# Designing a minibinder for a helicase-associated domain-containing protein

The target is a helicase-associated domain-containing protein.

Target sequence: MTTYESKPVAKWNTRDFQAYLKAEHERLYGVPYVPFRGYQAEAGMLGRWVGTKRKPGEHGAELTKRFIDLCFAEYKPSLEYPGLSFGFMQTFMGRNLQRASSALAAEQQRAERNEGVDNTWF

Starting binder sequence: MTAEEVARRIRELLSQRPVTDEALHEAIDLVEENMETFSGSELDQLAQIIGYASIYPDKDMSPETRKRFNEFRDALLVRIMLLYEAAQ

In silico complex, binder last:
Amino acid sequence: MTTYESKPVAKWNTRDFQAYLKAEHERLYGVPYVPFRGYQAEAGMLGRWVGTKRKPGEHGAELTKRFIDLCFAEYKPSLEYPGLSFGFMQTFMGRNLQRASSALAAEQQRAERNEGVDNTWF
Amino acid sequence: MTAEEVARRIRELLSQRPVTDEALHEAIDLVEENMETFSGSELDQLAQIIGYASIYPDKDMSPETRKRFNEFRDALLVRIMLLYEAAQ
Repeated sequence: MTTYESKPVAKWNTRDFQAYLKAEHERLYGVPYVPFRGYQAEAGMLGRWVGTKRKPGEHGAELTKRFIDLCFAEYKPSLEYPGLSFGFMQTFMGRNLQRASSALAAEQQRAERNEGVDNTWF
Repeated sequence: MTAEEVARRIRELLSQRPVTDEALHEAIDLVEENMETFSGSELDQLAQIIGYASIYPDKDMSPETRKRFNEFRDALLVRIMLLYEAAQ
């Protein structure tokens, strides 16, 4: 269940994301992760986002991970809703996809400046 | 027992608040006793019922029960996903 820790996010598959969601949910909220409509439906949703061996994903693994991280950072558990799931994120927190896309683009632009001659002082 | 009968019994066991360690152990036993005969979808439904009962703040578990619960959920996920992948 922790094999995702040994590989770059770009190589994460559906099982890696399921493990990540479970581990981060436990770490952040102290309660078990429960998939929105079960693990099988979740696998279908994640496969659509990140892709499978047979087809590319709509967003890819890195954007999907950033989306998940933003959703975890934003959400505050309550007595009525003590946890979070990827199905909930996709359905009710979709604005974080644009935020994640913008953040990724900004990081890539900063990284290009730091690696290139754009970081010269003269 | 059918998956529906197991689901109904588990809902009864886990309806009281706080959920007792004994009720959770009995719920886990019911799934484990039937695990090899249920479909991935049936197991997934049972995993959801148990999971939702266990996440509410008024739930308290001994360390030993928490360990068993976590091990059970890990094993159940593996089984559910093996059945899912076999059906693809």

All structures and binding effects described here are computed, not measured.

## Helix 3 and the target's Pro32 loop

The first design carries D58L, on the binder's helix 3, and is a better predicted binder than the start. Asp58 has no stable partner, whereas leucine rests against target Pro32. A proline ring offers a nonpolar surface, which probably suits leucine better than a charged carboxylate. D58L becomes part of the baseline, the best design so far and the parent of the next.

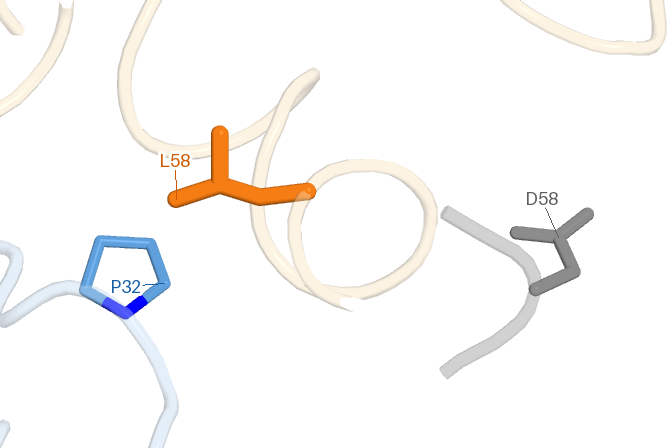
D58L beside target Pro32, with the old side chain in gray (overlaid on the new pose), the new one in orange and target residues in blue. These views use one predicted model apiece and draw its polar contacts as dashes; the description keeps to bonds found in a majority of the models.

G51S+Y52I, also on helix 3, scores far below the baseline. Binder Gly51 only grazes target Pro32 and Val34, while Tyr52 lies against Val34. The variant has no reliable modelled pose, so contacts cannot explain the drop or assign it to either substitution.

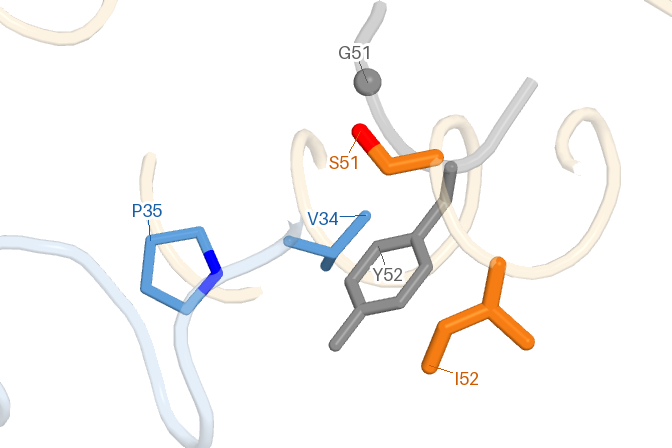
G51S+Y52I near target Val34 and Pro35.

## Helix 4, from target Tyr39 to Arg15

On helix 4, R73Y+Y84F is predicted to destabilize the complex greatly. Binder Arg73 hydrogen-bonds to target Tyr39 and the backbone of Tyr33, and binder Tyr84 covers target Gln40 and Ala43. The variant cannot be placed with confidence. Losing arginine's charge and flexible reach is the larger chemical change, but the missing hydroxyl at 84 may also matter.

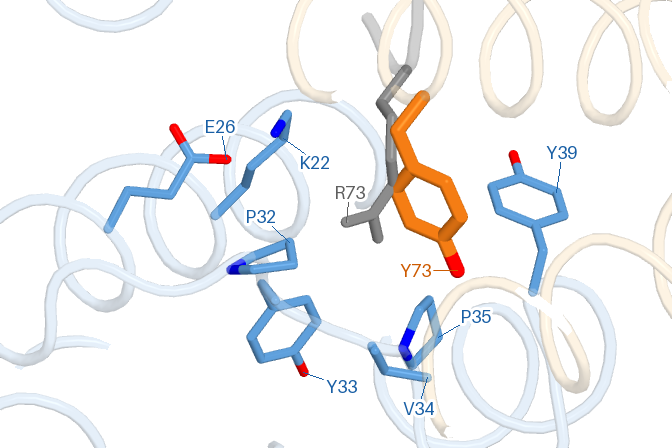
R73Y among target Lys22, Glu26, Tyr33 and Tyr39.

L77K alone makes a much poorer predicted binder. Leu77, in the middle of helix 4, sits against target Gln18 and Tyr39, and with lysine no convincing complex emerges. A likely reason is the cost of burying a charge where a hydrocarbon side chain met the aromatic ring.

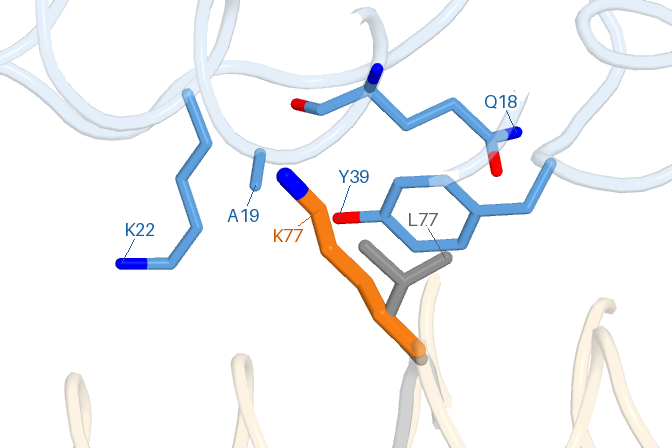
L77K overlaid on the earlier pose, with target Gln18, Lys22 and Tyr39.

S54M+V78D scores far above the baseline. On helix 3, position 54 only brushes target Pro32 as either serine or methionine. On helix 4, Val78 hardly reaches target Arg15, but aspartate forms a salt bridge with it, while binder Glu85 loses its own bridge to that arginine. The new pairing may be better placed, though neither substitution is tested alone. Both join D58L in the baseline.

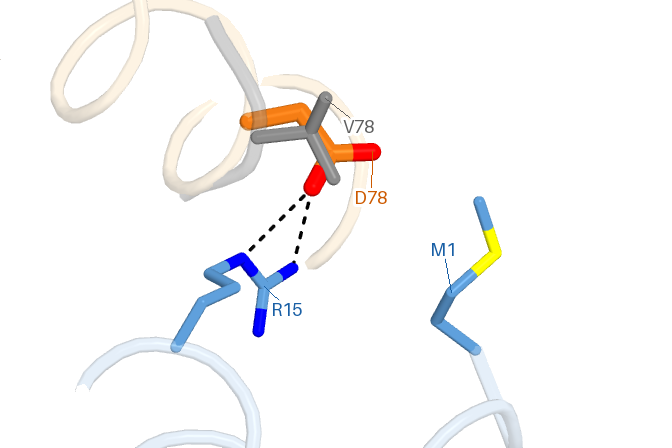
V78D with target Met1 and Arg15.

## Around target Tyr39 and Gln40

The design with D44E+R73V is a far poorer predicted binder. Asp44, on helix 3, nestles against target Gly38 and Tyr39 and hydrogen-bonds to the backbone of Tyr39 and Gln40. In this baseline, binder Arg73 adds a salt bridge with target Glu26 to its hydrogen bonds. The variant's pose is uncertain, but glutamate may overshoot the backbone site, and valine's side chain can make none of arginine's polar contacts.

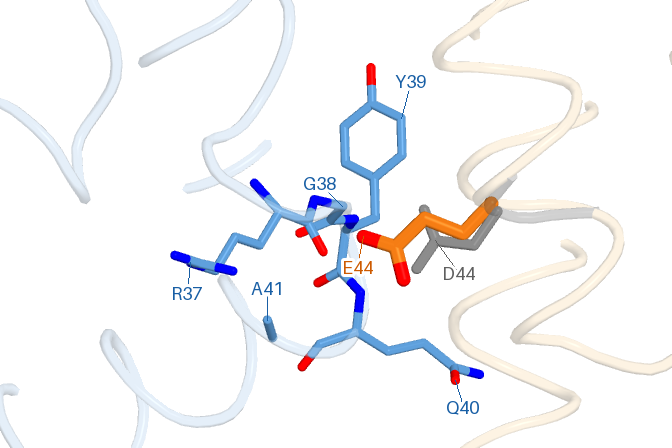
D44E overlaid on the earlier pose, beside target Gly38, Tyr39 and Gln40.

D44L+L77I also scores far below the baseline, and yields no dependable pose. Leucine at 44 is close to aspartate in size but cannot accept hydrogen bonds from the target backbone. Isoleucine at 77 stays hydrophobic, though its different branching could alter the fit against target Gln18 and Tyr39.

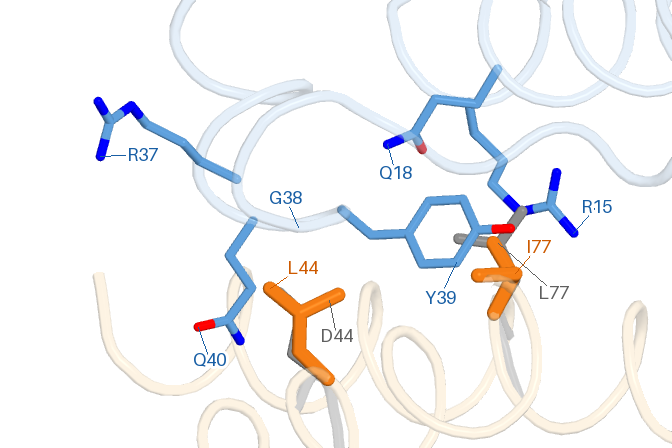
D44L+L77I overlaid on the earlier pose, with target Gln18, Gly38, Tyr39 and Gln40.

Y84A, near the end of helix 4, is predicted to destabilize the complex strongly. Alanine still touches target Gln40 but no longer reaches Ala43, and binder Met81 loses contact with target Gln18. A new hydrogen bond from the backbone of binder Gly40 to target Gln40 does not make up the difference. The surface covered by the tyrosine ring appears to matter.

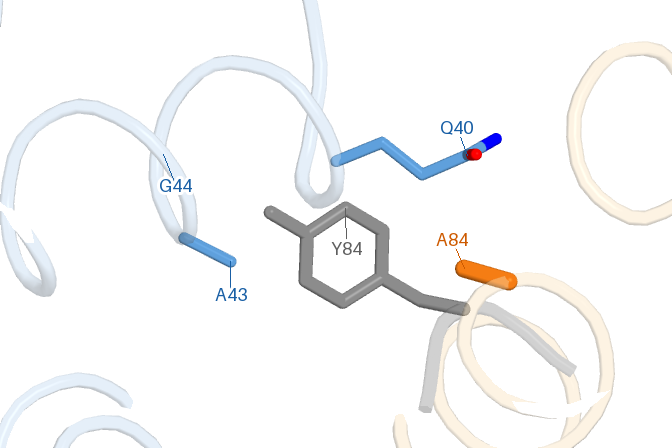
Y84A facing target Gln40, Ala43 and Gly44.

## The target's loops and neighboring helices

With Y56R+R73W, the design scores far below the baseline. On helix 3, Arg56 keeps tyrosine's hydrogen bond to the backbone of target Leu79 but gives up its packing against Leu79 and Pro82. Binder Trp73 likewise keeps the bond to target Tyr33 while losing the Glu26 salt bridge and the Tyr39 hydrogen bond. Other contacts shift too, but preserving these backbone bonds is evidently not enough.

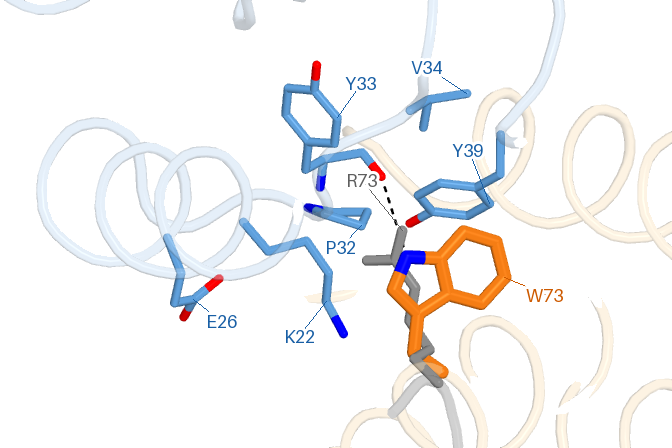
R73W surrounded by target Lys22, Glu26, Tyr33 and Tyr39.

G51R gives a much poorer predicted binder. Glycine makes only glancing contact with target Pro32 and Val34, and the arginine variant finds no trustworthy binding position. A long, charged side chain is probably hard to accommodate beside this largely nonpolar stretch of loop.

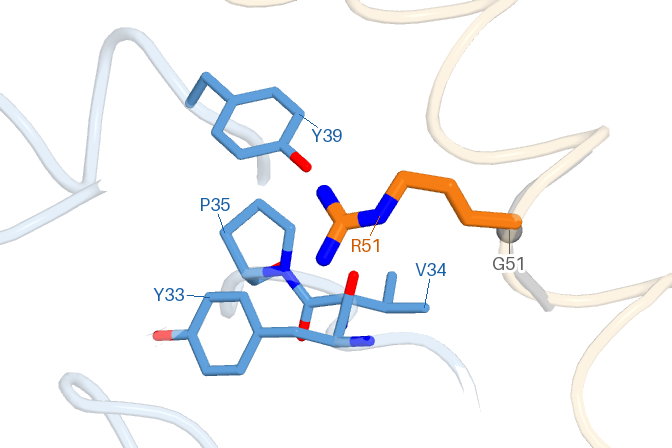
G51R overlaid on the earlier pose, near target Tyr33, Val34, Pro35 and Tyr39.

Q48Y+I80H is predicted to destabilize the complex severely. Gln48, on helix 3, hydrogen-bonds to the backbone of target Pro35 and touches Gly38, while Ile80, on helix 4, leans on target Tyr39 and Gln40. Tyrosine might crowd the loop, or histidine might be too polar to replace isoleucine. Without a credible pose, both remain guesses.

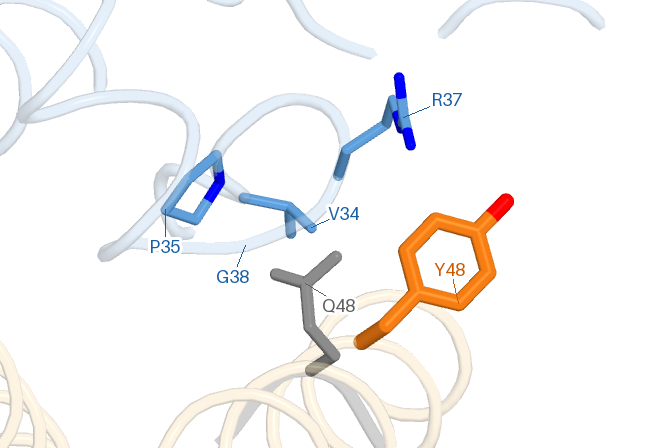
Q48Y alongside target Pro35, Arg37 and Gly38.

I55W+Y84N scores below the baseline. On helix 3, tryptophan retains Ile55's contacts with target Val31 and Pro82, and adds both packing and a backbone hydrogen bond at Pro32. Asparagine at 84, like alanine, keeps target Gln40 but loses Ala43. That loss may outweigh anything tryptophan offers, although extra contacts need not be beneficial in themselves.

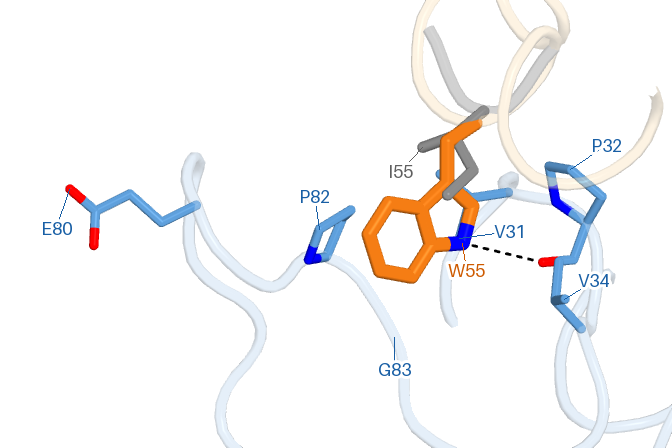
I55W with target Val31, Pro32 and Pro82.

M81L, on helix 4, is a poorer predicted binder. Methionine spans target Arg15, Gln18 and Ala43, whereas leucine reaches only the first two. Binder Tyr56 also stops packing against target Leu79. Methionine's longer, unbranched chain seems better suited to bridging the two target helices.

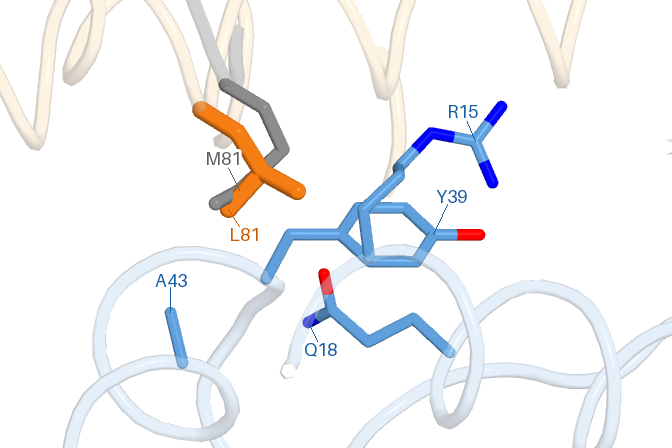
M81L among target Arg15, Gln18, Tyr39 and Ala43.

## The target loop from Val34 to Tyr39

G51L+Y52R is predicted to stabilize the complex. Leu51 packs against target Val34 and Tyr39, where glycine offered almost nothing, and Arg52 maintains tyrosine's contact with Val34. Filling that gap with a nonpolar side chain is a plausible source of the gain, though the substitutions are not separated.

Elsewhere, binder Ile55 gains contact with target Val34, while binder Tyr56 and Phe69 lose some packing. Binder Arg73 gives up its bond to target Tyr33 and lies against the like-charged Lys22. Despite these apparent costs, both substitutions enter the baseline.

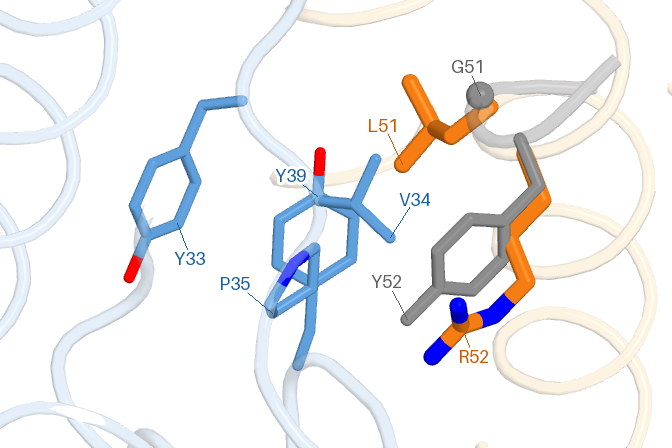
G51L+Y52R next to target Val34, Pro35 and Tyr39.

L51F+L58I scores far below this new baseline. Phe51 touches target Tyr39 but loses Val34, while Ile58 still meets target Pro32. Binder Arg52 gains a hydrogen bond to the backbone of target Phe36. The rigid ring may fit position 51 less well than leucine, but these modest contact changes do not fully explain so large a drop.

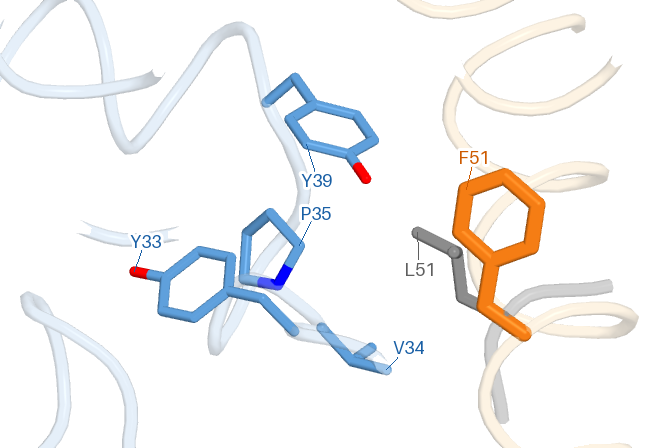
L51F near target Val34, Pro35 and Tyr39.

Q48N+L77I scores about level with the baseline, which stays unchanged. Asn48 preserves the hydrogen bond to target Pro35 but loses Gly38, and Ile77 holds on to target Tyr39 but loses Gln18. The retained contacts may be the ones that count. The result also points to D44L as the main problem in D44L+L77I, although that design had a different baseline.

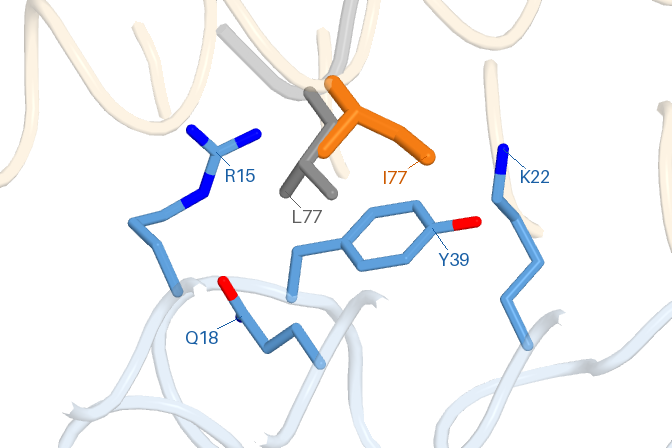
L77I with target Gln18, Lys22 and Tyr39.

D44Q produces a far poorer predicted binder, with no well-defined pose. Glutamine can form hydrogen bonds, but it is longer than aspartate and uncharged. Target Tyr39 and Gln40 begin a helix, where exposed backbone NH groups typically welcome a short, negatively charged side chain. A need for both length and charge would also fit the designs carrying glutamate and leucine here.

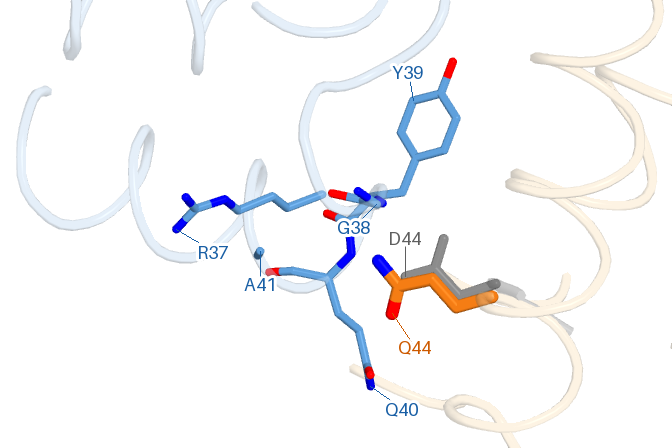
D44Q beside target Gly38, Tyr39 and Gln40.

## The whole interface

The best design in the series carries G51L+Y52R+S54M+D58L+V78D. It is a far better predicted binder than the start, and its interface is modelled with confidence.

Final binder sequence: MTAEEVARRIRELLSQRPVTDEALHEAIDLVEENMETFSGSELDQLAQIILRAMIYPLKDMSPETRKRFNEFRDALLDRIMLLYEAAQ

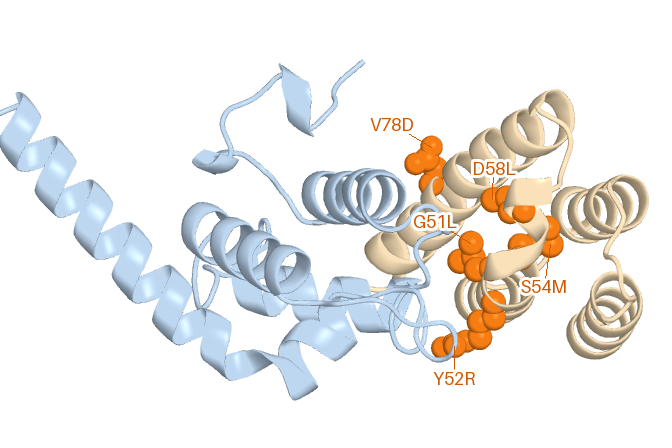
The final complex, with the target in pale blue, the binder in pale orange and side chains that differ from the start as orange spheres.

On the binder's helix 3, the predictions favor aspartate at 44 for the backbone of target Tyr39 and Gln40, and an amide, glutamine or asparagine, at 48 for the backbone of Pro35. Nonpolar side chains suit the target's valine- and proline-rich loops: leucine at 58, isoleucine at 55, and leucine at 51, tested together with Arg52. Binder Tyr56 extends this surface to target Leu79 and Pro82.

On helix 4, they favor leucine or isoleucine at 77 against target Tyr39, with binder Ile80 alongside, and methionine at 81 and tyrosine at 84 to reach target Ala43. Complementary charges border this patch, with binder Arg73, Asp74 and Asp78 pairing with target Glu26, Lys22 and Arg15, respectively. Support for these pairs is less direct, since 73 and 78 change only alongside other positions and 74 is never varied.

The clearest things to avoid, according to the predictions, are replacing Asp44, placing a long, positively charged side chain at 51 or 77, and shortening the side chains at 81 or 84.